Tuning an antibody Fv against a Deinococcus DUF937 protein

The target, a DUF937 domain-containing protein from Deinococcus (possibly just one domain of it): MGLLDSLGQLLGNNSNILRILFMLLQQSGGLENLLSKLQRGNESTRHAVGSWVNTGPNAQISVPELESALGPETIDKVSGQTGMDRNELLTLVAQNLPQFIDQLTPDGSVNHNTHALVTQAQEKLDVPRL

The starting antibody Fv: VH: QVQLVQSGAEVKKPGSSVKVSCKASGGTFSRYALSWVRQAPGQGLEWMGGISLILGRTNYAQKFQGRVTITADESTSTAYMELSSLRSEDTAVYYCARPSEPYYSRGFIWGQGTMVTVSS VL: DIQMTQSPSTLSASVGDRVTITCRASRDISSYLAWYQQKPGKAPKLLIYLASRLQSGVPSRFSGSGSGTEFTLTISSLQPDDFATYYCQQTYSPSLITFGGGTKVEIK

Co-folded model of the target and the binder:
């Protein structure tokens, strides 16, 4: 089962949610950079990120924690591309980011296979480039 | 450079509809949110609604809800705004506009405007 | 809704004058505000974004300031090309875009 199919099943086969998540990944400079931004957040945020990458239950992230970790420029870019209000965008991302990261790190790590799969998924979803 | 080129001026009777087009020229169609804004003679700017091409969703200002329909055709790089049940108060210049960059906070670039005159 | 109130509605000034235009938001919009210049028969032209950042190609006599609910556009020394109408726009909420009512700057 391919990465896009697995994510589709987990996110209710909503391609717009997937487009938004991959756009966020792209605007953050890739998965490793996104995780690094989140890891510089508060203790609760770092715990949540650890739970997404490691096996086991995923902890949630709050909208304020997510906003603080991502920063205003990343959020503004995706808001401008989608036409979504900042809070609507952050709410959707907070709800879906744990499962998204979990699926991208199935063995608890980021590796070159992860990068190849992400590139393929972004192409199939026709994620805008910047 | 992306330019937004709109259809020509129109004269319409009350009760009819108008459909204004906005084509991205210069080689690329914006894949980002696009808005329609109107300006009655001597009046200010009034946002009517917008479309997210990536999400395929529309938002409309409450004043125009039920009368305005915004659509887009990616194959021709063209967006459309249709306003129905026209009244004389709908006489205005209609602009399309989109973010100058993918950042909403960076403001808009604008089409040249389309004059729509509603008179008996 | 974020209502934008712009003042004055009309302003008479001479070349060389310092001109100040005020925009008030009905709620805190941080620095998410843009300023436009519009001349008769033409589309609006972006001058300033994020309250204080000058758009490329705009003369340095234009400046913006403010945050939260109070914002100003200043033209330090009015030039003949600056007689126009000016609009503010909140860039906080893309789902409900609102503009100020405009300020017409006329020759005295």
């Amino acid at each position: 089962m391919g990465l896009l199919d697995s994510l589709g099943q987990l996110l209710g086969n909503n391609s717009n949610i997937l487009r938004i998540l991959f756009m966020l990944l792209q605007q953050s400079g890739g998965l490793e950079n996104l995780l690094s931004k989140l890891q510089r957040g508060n203790e609760s945020t770092r715990h949540a990120v650890g739970s997404w990458v490691n096996t086991g239950p995923n902890a949630q992230i709050s909208v304020p924690e997510l906003e603080s970790a991502l920063g205003p420029e990343t959020i503004d870019k995706v808001s401008g591309q989608t036409g979504m209000d900042r809070n609507e965008l952050l709410t959707l991302v907070a709800q879906n980011l744990p499962q998204f990261i979990d699926q991208l790190t199935p063995d608890g790590s980021v590796n070159h296979n992860t990068h190849a799969l992400v590139t393929q998924a972004q192409e199939k979803l026709d994620v805008p480039r910047l | 450079q992306v330019q937004l080129v709109q259809s020509g001026a129109e004269v319409k009777k009350p009760g009819s509809s108008v459909k204004v087009s906005c084509k991205a020229s210069g080689g690329t169609f914006s894949r980002y949110a696009l808005s329609w804004v109107r300006q009655a003679p001597g009046q200010g700017l009034e946002w009517m609604g917008g479309i997210s091409l990536i999400l395929g969703r529309t938002n409309y200002a409450q004043k125009f809800q039920g009368r305005v329909t915004i659509t887009a055709d990616e194959s021709t790089s063209t967006a459309y705004m249709e306003l129905s049940s026209l009244r004389s108060e709908d006489t205005a210049v209609y602009y399309c506009a989109r973010p100058s960059e993918p950042y909403y906070s960076r403001g808009f670039i604008w089409g040249q405007g389309t004059m729509v005159t509603v008179s008996s | 809704d974020i209502q934008m109130t712009q003042s004055p509605s009309t302003l008479s000034a001479s070349v060389g004058d310092r001109v100040t235009i005020t925009c008030r938001a009905s709620r805190d919009i941080s620095s998410y505000l843009a300023w436009y210049q519009q001349k008769p028969g033409k589309a609006p032209k972006l001058l300033i974004y994020l309250a204080s950042r000058l758009q490329s190609g705009v003369p340095s006599r234009f400046s913006g300031s403010g945050s939260g609910t109070e914002f100003t556009l200043t033209i330090s020394s009015l030039q003949p090309d600056d007689f126009a109408t000016y609009y503010c726009q909140q860039t906080y909420s893309p789902s409900l875009i609102t503009f100020g009512g405009g300020t017409k700057v006329e020759i005295k």

The site centres on a target helix carrying D76, K77, Q81 and T82, the G83 to D85 loop after it, and R86 and E88 beyond. N16, I20, M23 and P128 lie alongside. Antibody residues are marked HC (heavy chain) or LC (light chain) and numbered sequentially along each chain, while unmarked residues belong to the target. At the start, CDR-H2 sits between the I20 helix and T82, CDR-H3 lies along D76 and K77, and CDR-L3 holds the loop around D85.

All structures and binding outcomes here are computed predictions, and none comes from an experiment. Each mutant is made from the best design so far, called the parent, and compared with it.

1. Q: What happens with HC I54Q, HC L55S and LC T91D?

A: The mutant ranks far worse. In the parent, HC I54 rests against M23, Q81 and P128, HC L55 against N16, I20, T82 and M84, and LC T91 only grazes R86. The mutant cannot be placed reliably. Polar side chains probably suit the largely hydrophobic patch under CDR-H2 poorly, though no replacement is tested separately.

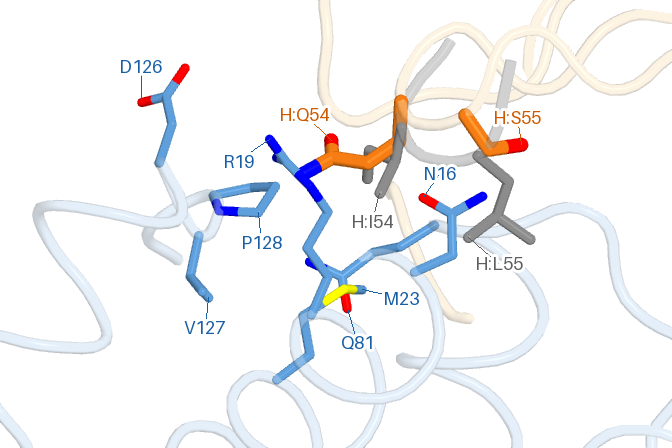
HC I54Q and HC L55S overlaid on the parent's pose near N16, M23, Q81 and P128, with old side chains gray, new ones orange and target residues blue. In every panel, a dashed line is a polar contact in that particular model; the text goes by what most predictions agree on, which may be fewer bonds.

2. Q: How does HC S105L fare together with LC S95R?

A: Predicted affinity decreases sharply. Each serine uses both backbone and side chain to hydrogen bond with an aspartate, HC S105 with D76 and LC S95 with D85. No trustworthy complex emerges for the mutant, which suggests that at least one of these close fits cannot take a long side chain.

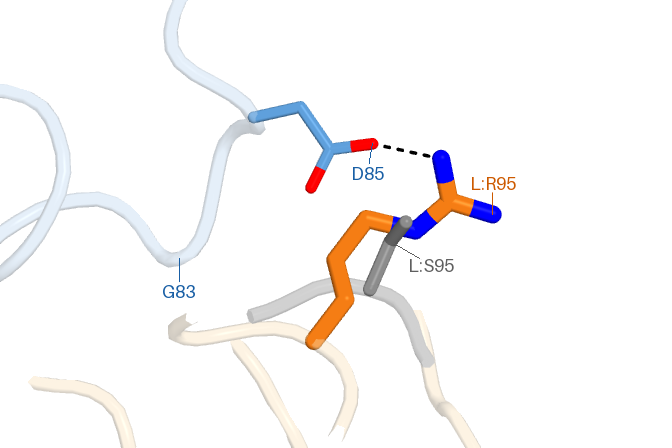
LC S95R beside G83 and D85.

3. Q: What if two tyrosines change, through HC Y32S and HC Y103I?

A: The ranking is about the same, and the parent stays. HC Y32 leans on Q81, which serine hardly reaches. Isoleucine at HC 103 keeps contact with K77 but gives up the tyrosine's hydrogen bonds to E73 and K77, and HC S105 loses its backbone bond to D76. Neither ring appears essential.

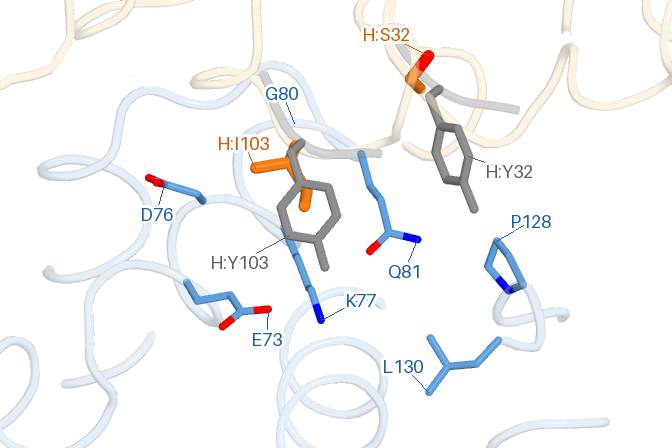
HC Y103I and HC Y32S with E73, D76, K77 and Q81.

4. Q: What comes of HC I54V, HC R106L and LC S93R?

A: This mutant comes out ahead in the prediction and becomes the parent. HC V54 keeps the hydrophobic contact with M23 and P128 while exchanging Q81 for R19. HC L106 settles against G80, whereas the arginine has no steady partner. LC R93 turns a hydrogen bond with D85 into a salt bridge. Any of these could explain the gain, which comes even though HC Y103 leaves E73 and HC S105 loses its backbone bond to D76.

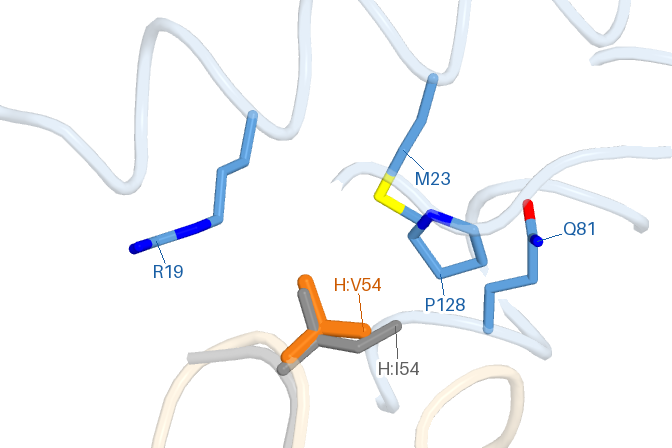
HC I54V among R19, M23, Q81 and P128.

5. Q: Where do HC R31L, HC L106E and LC R93S take the design?

A: It underperforms in silico. HC 31 moves from P128 and L130 to R19 and M23. Glutamate at HC 106 loses G80 and brings a negative charge near D76, and the restored serine at LC 93 has no lasting contact in place of the D85 salt bridge. A more negative binder plausibly suits these aspartates less well.

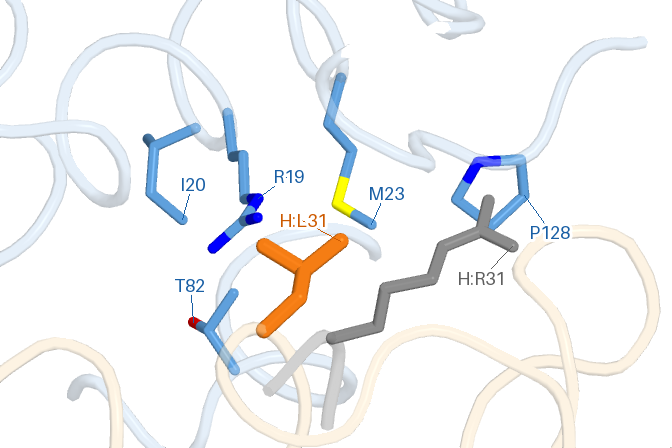
HC R31L near R19, M23 and P128, with the parent overlaid on the mutant's pose.

6. Q: What is the effect of HC S30T, HC S52I and LC P94G?

A: The result is a far poorer predicted binder, with no dependable pose. In the parent, HC S30 merely brushes P128, but HC S52 sits against T82 and bonds to its backbone, and LC P94 lies across G83, M84 and D85. Isoleucine may crowd the first close fit, while glycine may strip the second of its packing and rigidity.

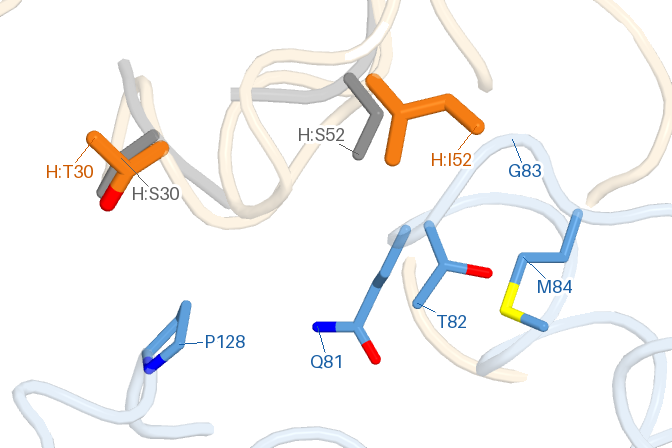
HC S52I and HC S30T overlaid on the parent's pose near T82, G83 and P128.

7. Q: What does LC Y92L do alone?

A: Predicted affinity is essentially unchanged, so the parent is kept. The backbone hydrogen bond from LC 92 to R86 fades to a slight touch, but LC Y32 picks up a hydrogen bond to the same arginine, which may compensate.

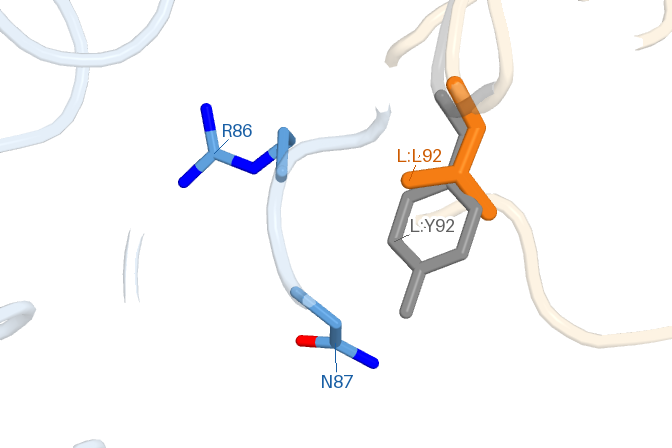
LC Y92L next to R86 and N87.

8. Q: And HC S52L by itself?

A: It ranks worse. Leucine lies against G83 instead of taking the serine's place on T82. Its neighbours shift too: HC V54 trades M23 for I20, HC L55 loses T82, and HC R31 ends up near the like-charged R19. The likely problem is bulk, which would push CDR-H2 out of position.

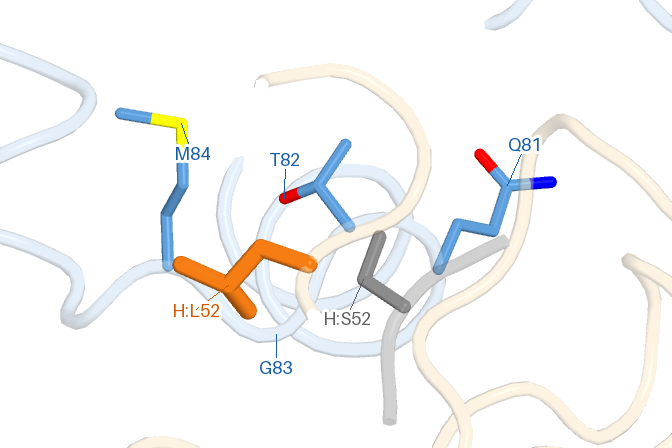
HC S52L with Q81, T82, G83 and M84.

9. Q: How do HC S52D and HC P99L compare with the parent?

A: They come out far behind in the prediction. The parent has HC S52 on T82 and HC P99 on G80, while the mutant's placement is too uncertain to read. Burying a charge against the target's backbone could be costly, and removing the proline could reshape CDR-H3.

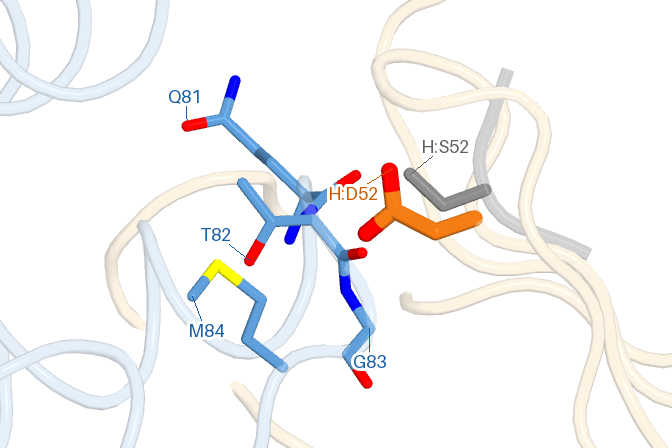
HC S52D overlaid on the parent's pose beside Q81, T82, G83 and M84.

10. Q: What follows from HC S30E plus LC Y32F?

A: The mutant ranks level with the parent and is not carried forward. HC 30 only skims P128 with either side chain. Phenylalanine at LC 32 loses contact with D76 but still lies against R86, so the tyrosine's hydroxyl seems dispensable.

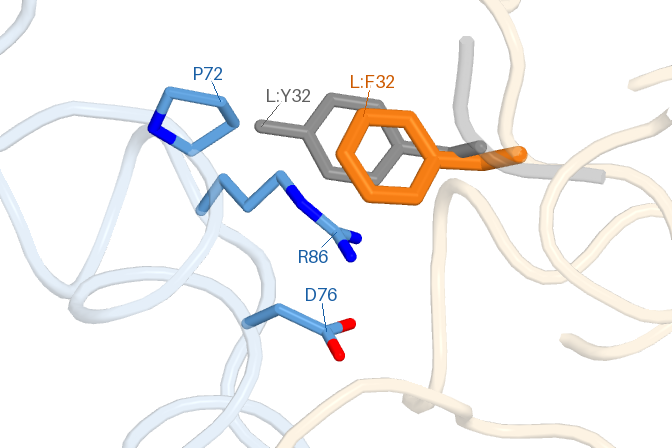
LC Y32F near P72, D76 and R86.

11. Q: What about HC S100L and HC Y104G, both in CDR-H3?

A: The pair outperforms the parent in silico and takes its place. HC 100 has no steady target contact before or after, and glycine at HC 104 gives up the tyrosine's packing against K77. Elsewhere, HC S105 gains a hydrogen bond to D76, and HC L55 takes over R19 from HC V54 while leaving M84. The replaced residues' own contacts do not explain the gain, but glycine may let the loop settle better against the helix.

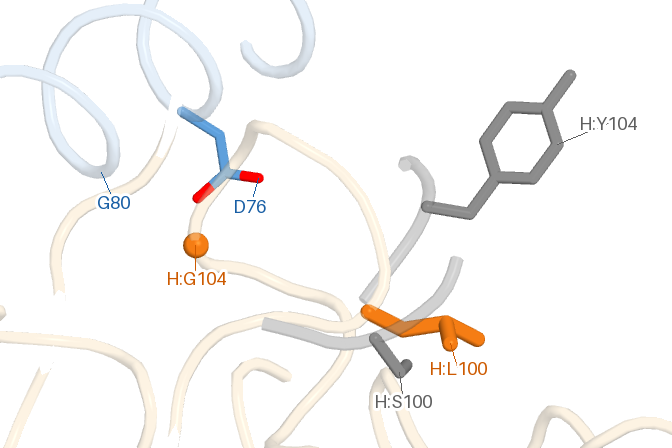
HC Y104G and HC S100L near D76 and G80, with the parent overlaid on the mutant's pose.

12. Q: What does the single replacement HC L55G do?

A: Predicted affinity decreases steeply, and no reliable pose remains. The leucine spans N16, R19, I20 and T82, linking two target helices. Glycine has no side chain to fill that space and also makes the loop more flexible. Together with mutant 1, this points to HC L55 as a hydrophobic anchor.

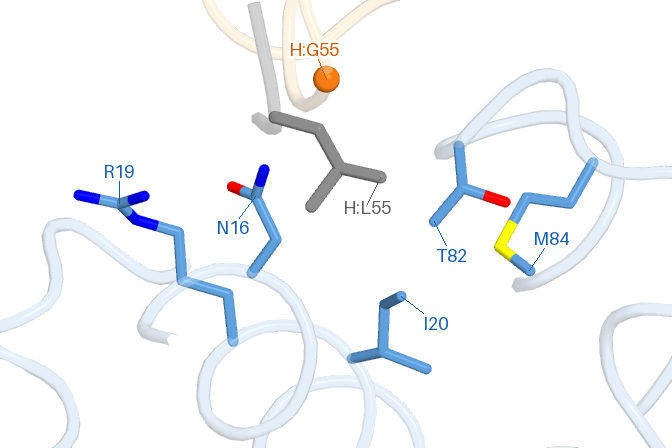
HC L55G among N16, R19, I20, T82 and M84.

13. Q: How does the design respond to HC P102M, HC Y103V and HC S105K?

A: It becomes a poorer predicted binder. HC 102 stays marginal, valine at HC 103 loses K77, and lysine at HC 105 loses the serine's hydrogen bonds to D76 without forming a salt bridge. New CDR-H1 contacts with Q81 and D126 do not make up the difference. An opposite charge apparently cannot stand in for a side chain that fits D76.

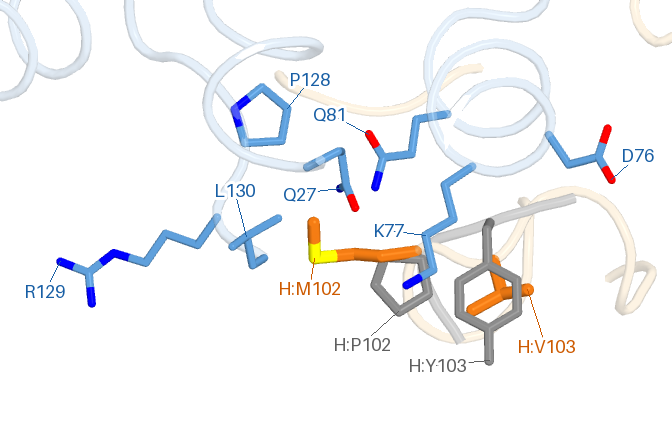
HC Y103V and HC P102M with D76, K77 and Q81.

14. Q: What happens with HC S52A alone?

A: Predicted affinity increases, and this mutant is the new parent. Alanine gives up the serine's hydrogen bonds to the backbone of Q81 and T82 but still nestles against T82. Around it, HC V54 gains contact with T82, the backbone of HC L55 bonds to N16, and HC R57 bonds to the backbone of G83. Given the leucine result, small size seems to matter more here than hydrogen bonding.

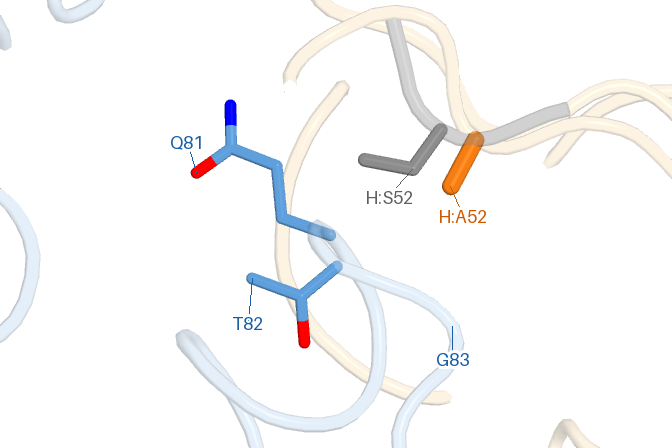
HC S52A beside Q81, T82 and G83.

15. Q: What do two asparagines, LC Y32N and LC P94N, bring?

A: The mutant comes out behind in the prediction. LC N32 hydrogen bonds to R86 in place of the ring's packing against D76 and R86. LC N94 forms hydrogen bonds with S79, M84 and D85 but keeps the proline's packing only at G83. CDR-H2 also loses its recent gains at T82 and N16. The added polar bonds seem not to repay the lost fit.

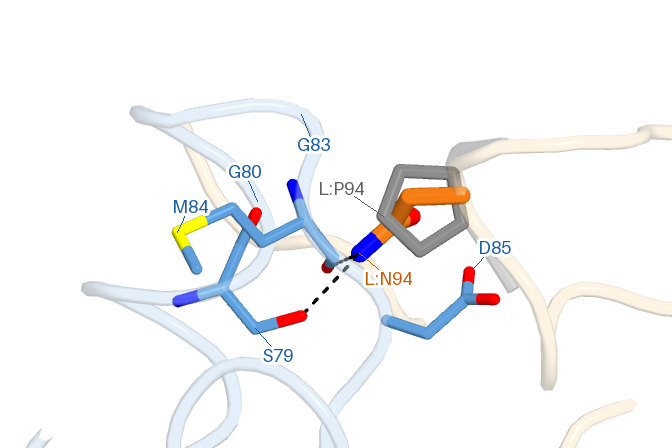
LC P94N with S79, G83, M84 and D85.

16. Q: And LC Y32A with LC P94T, at the same positions?

A: This version ranks far worse. Alanine no longer reaches D76 or R86, and threonine offers a hydrogen bond to the M84 backbone instead of the proline's broad contact with the loop. The same CDR-H2 contacts disappear again. One or both rings probably help seat the whole Fv.

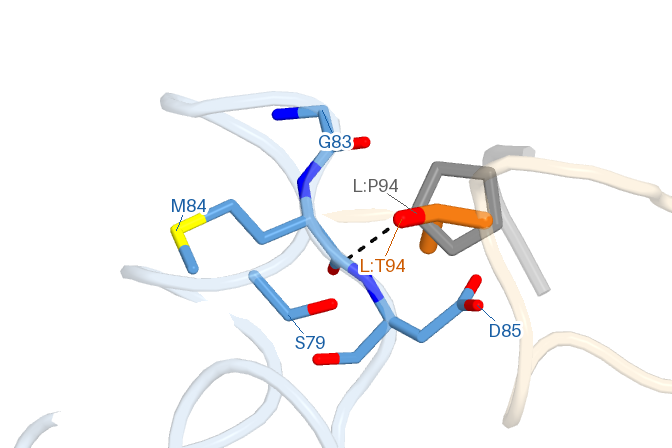
LC P94T with S79, G83, M84 and D85.

17. Q: What results from HC A33Q, HC R57Q and LC R93Y?

A: The mutant underperforms by a wide margin in silico and cannot be positioned with confidence. The replacements remove the arginines that form salt bridges with E88 (HC R57) and D85 (LC R93). They also put a longer side chain where HC A33 just meets G80 and Q81. Lost charge pairing, crowding or both could be responsible.

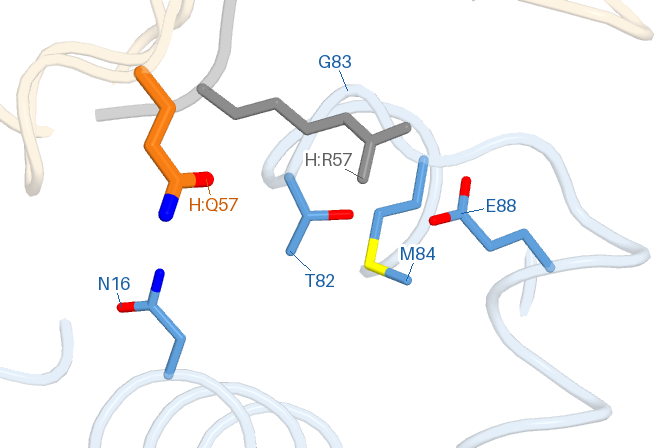
HC R57Q overlaid on the parent's pose near G83, M84 and E88.

The best design overall is mutant 14, which ranks far better than the start. It carries HC S52A, HC I54V, HC S100L, HC Y104G, HC R106L and LC S93R, and its interface is predicted with confidence.

Its sequence: VH: QVQLVQSGAEVKKPGSSVKVSCKASGGTFSRYALSWVRQAPGQGLEWMGGIALVLGRTNYAQKFQGRVTITADESTSTAYMELSSLRSEDTAVYYCARPLEPYGSLGFIWGQGTMVTVSS VL: DIQMTQSPSTLSASVGDRVTITCRASRDISSYLAWYQQKPGKAPKLLIYLASRLQSGVPSRFSGSGSGTEFTLTISSLQPDDFATYYCQQTYRPSLITFGGGTKVEIK

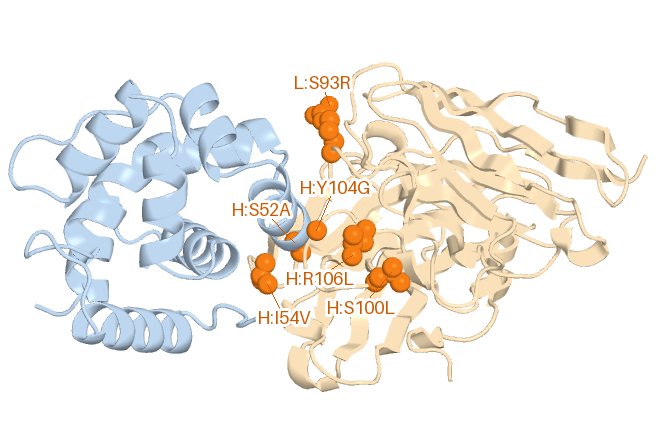
The whole final complex, with the target pale blue, the binder pale orange and side chains that differ from the start as orange spheres.

So what does this target want from a binder? In CDR-H2, the predictions favor a tiny residue at HC 52 against T82, with alanine ahead of serine, followed by hydrophobic side chains: HC V54 on M23 and P128, and HC L55 between I20 and T82. The evidence is clearest for HC 52 and HC 55, where single replacements isolate the effect.

The other preferences are inferred mostly from combined replacements. Along the helix, the predictions favor small residues, with HC G104 bonding backbone to backbone with K77 in the final model and HC S105 holding D76. Around the target's loop, they favor LC P94 across G83 to D85, LC S95 bonded to D85, an aromatic ring at LC 32 against R86, and arginines at LC 93 and HC 57 to pair with D85 and E88.

HC 30, HC 32, HC 103 and LC 92 tolerate at least some change. The predictions argue against bulk or charge at HC 52, small or polar substitutes for HC L55, long side chains in place of HC S105 and LC S95, and trading snug ring packing for extra hydrogen bonds.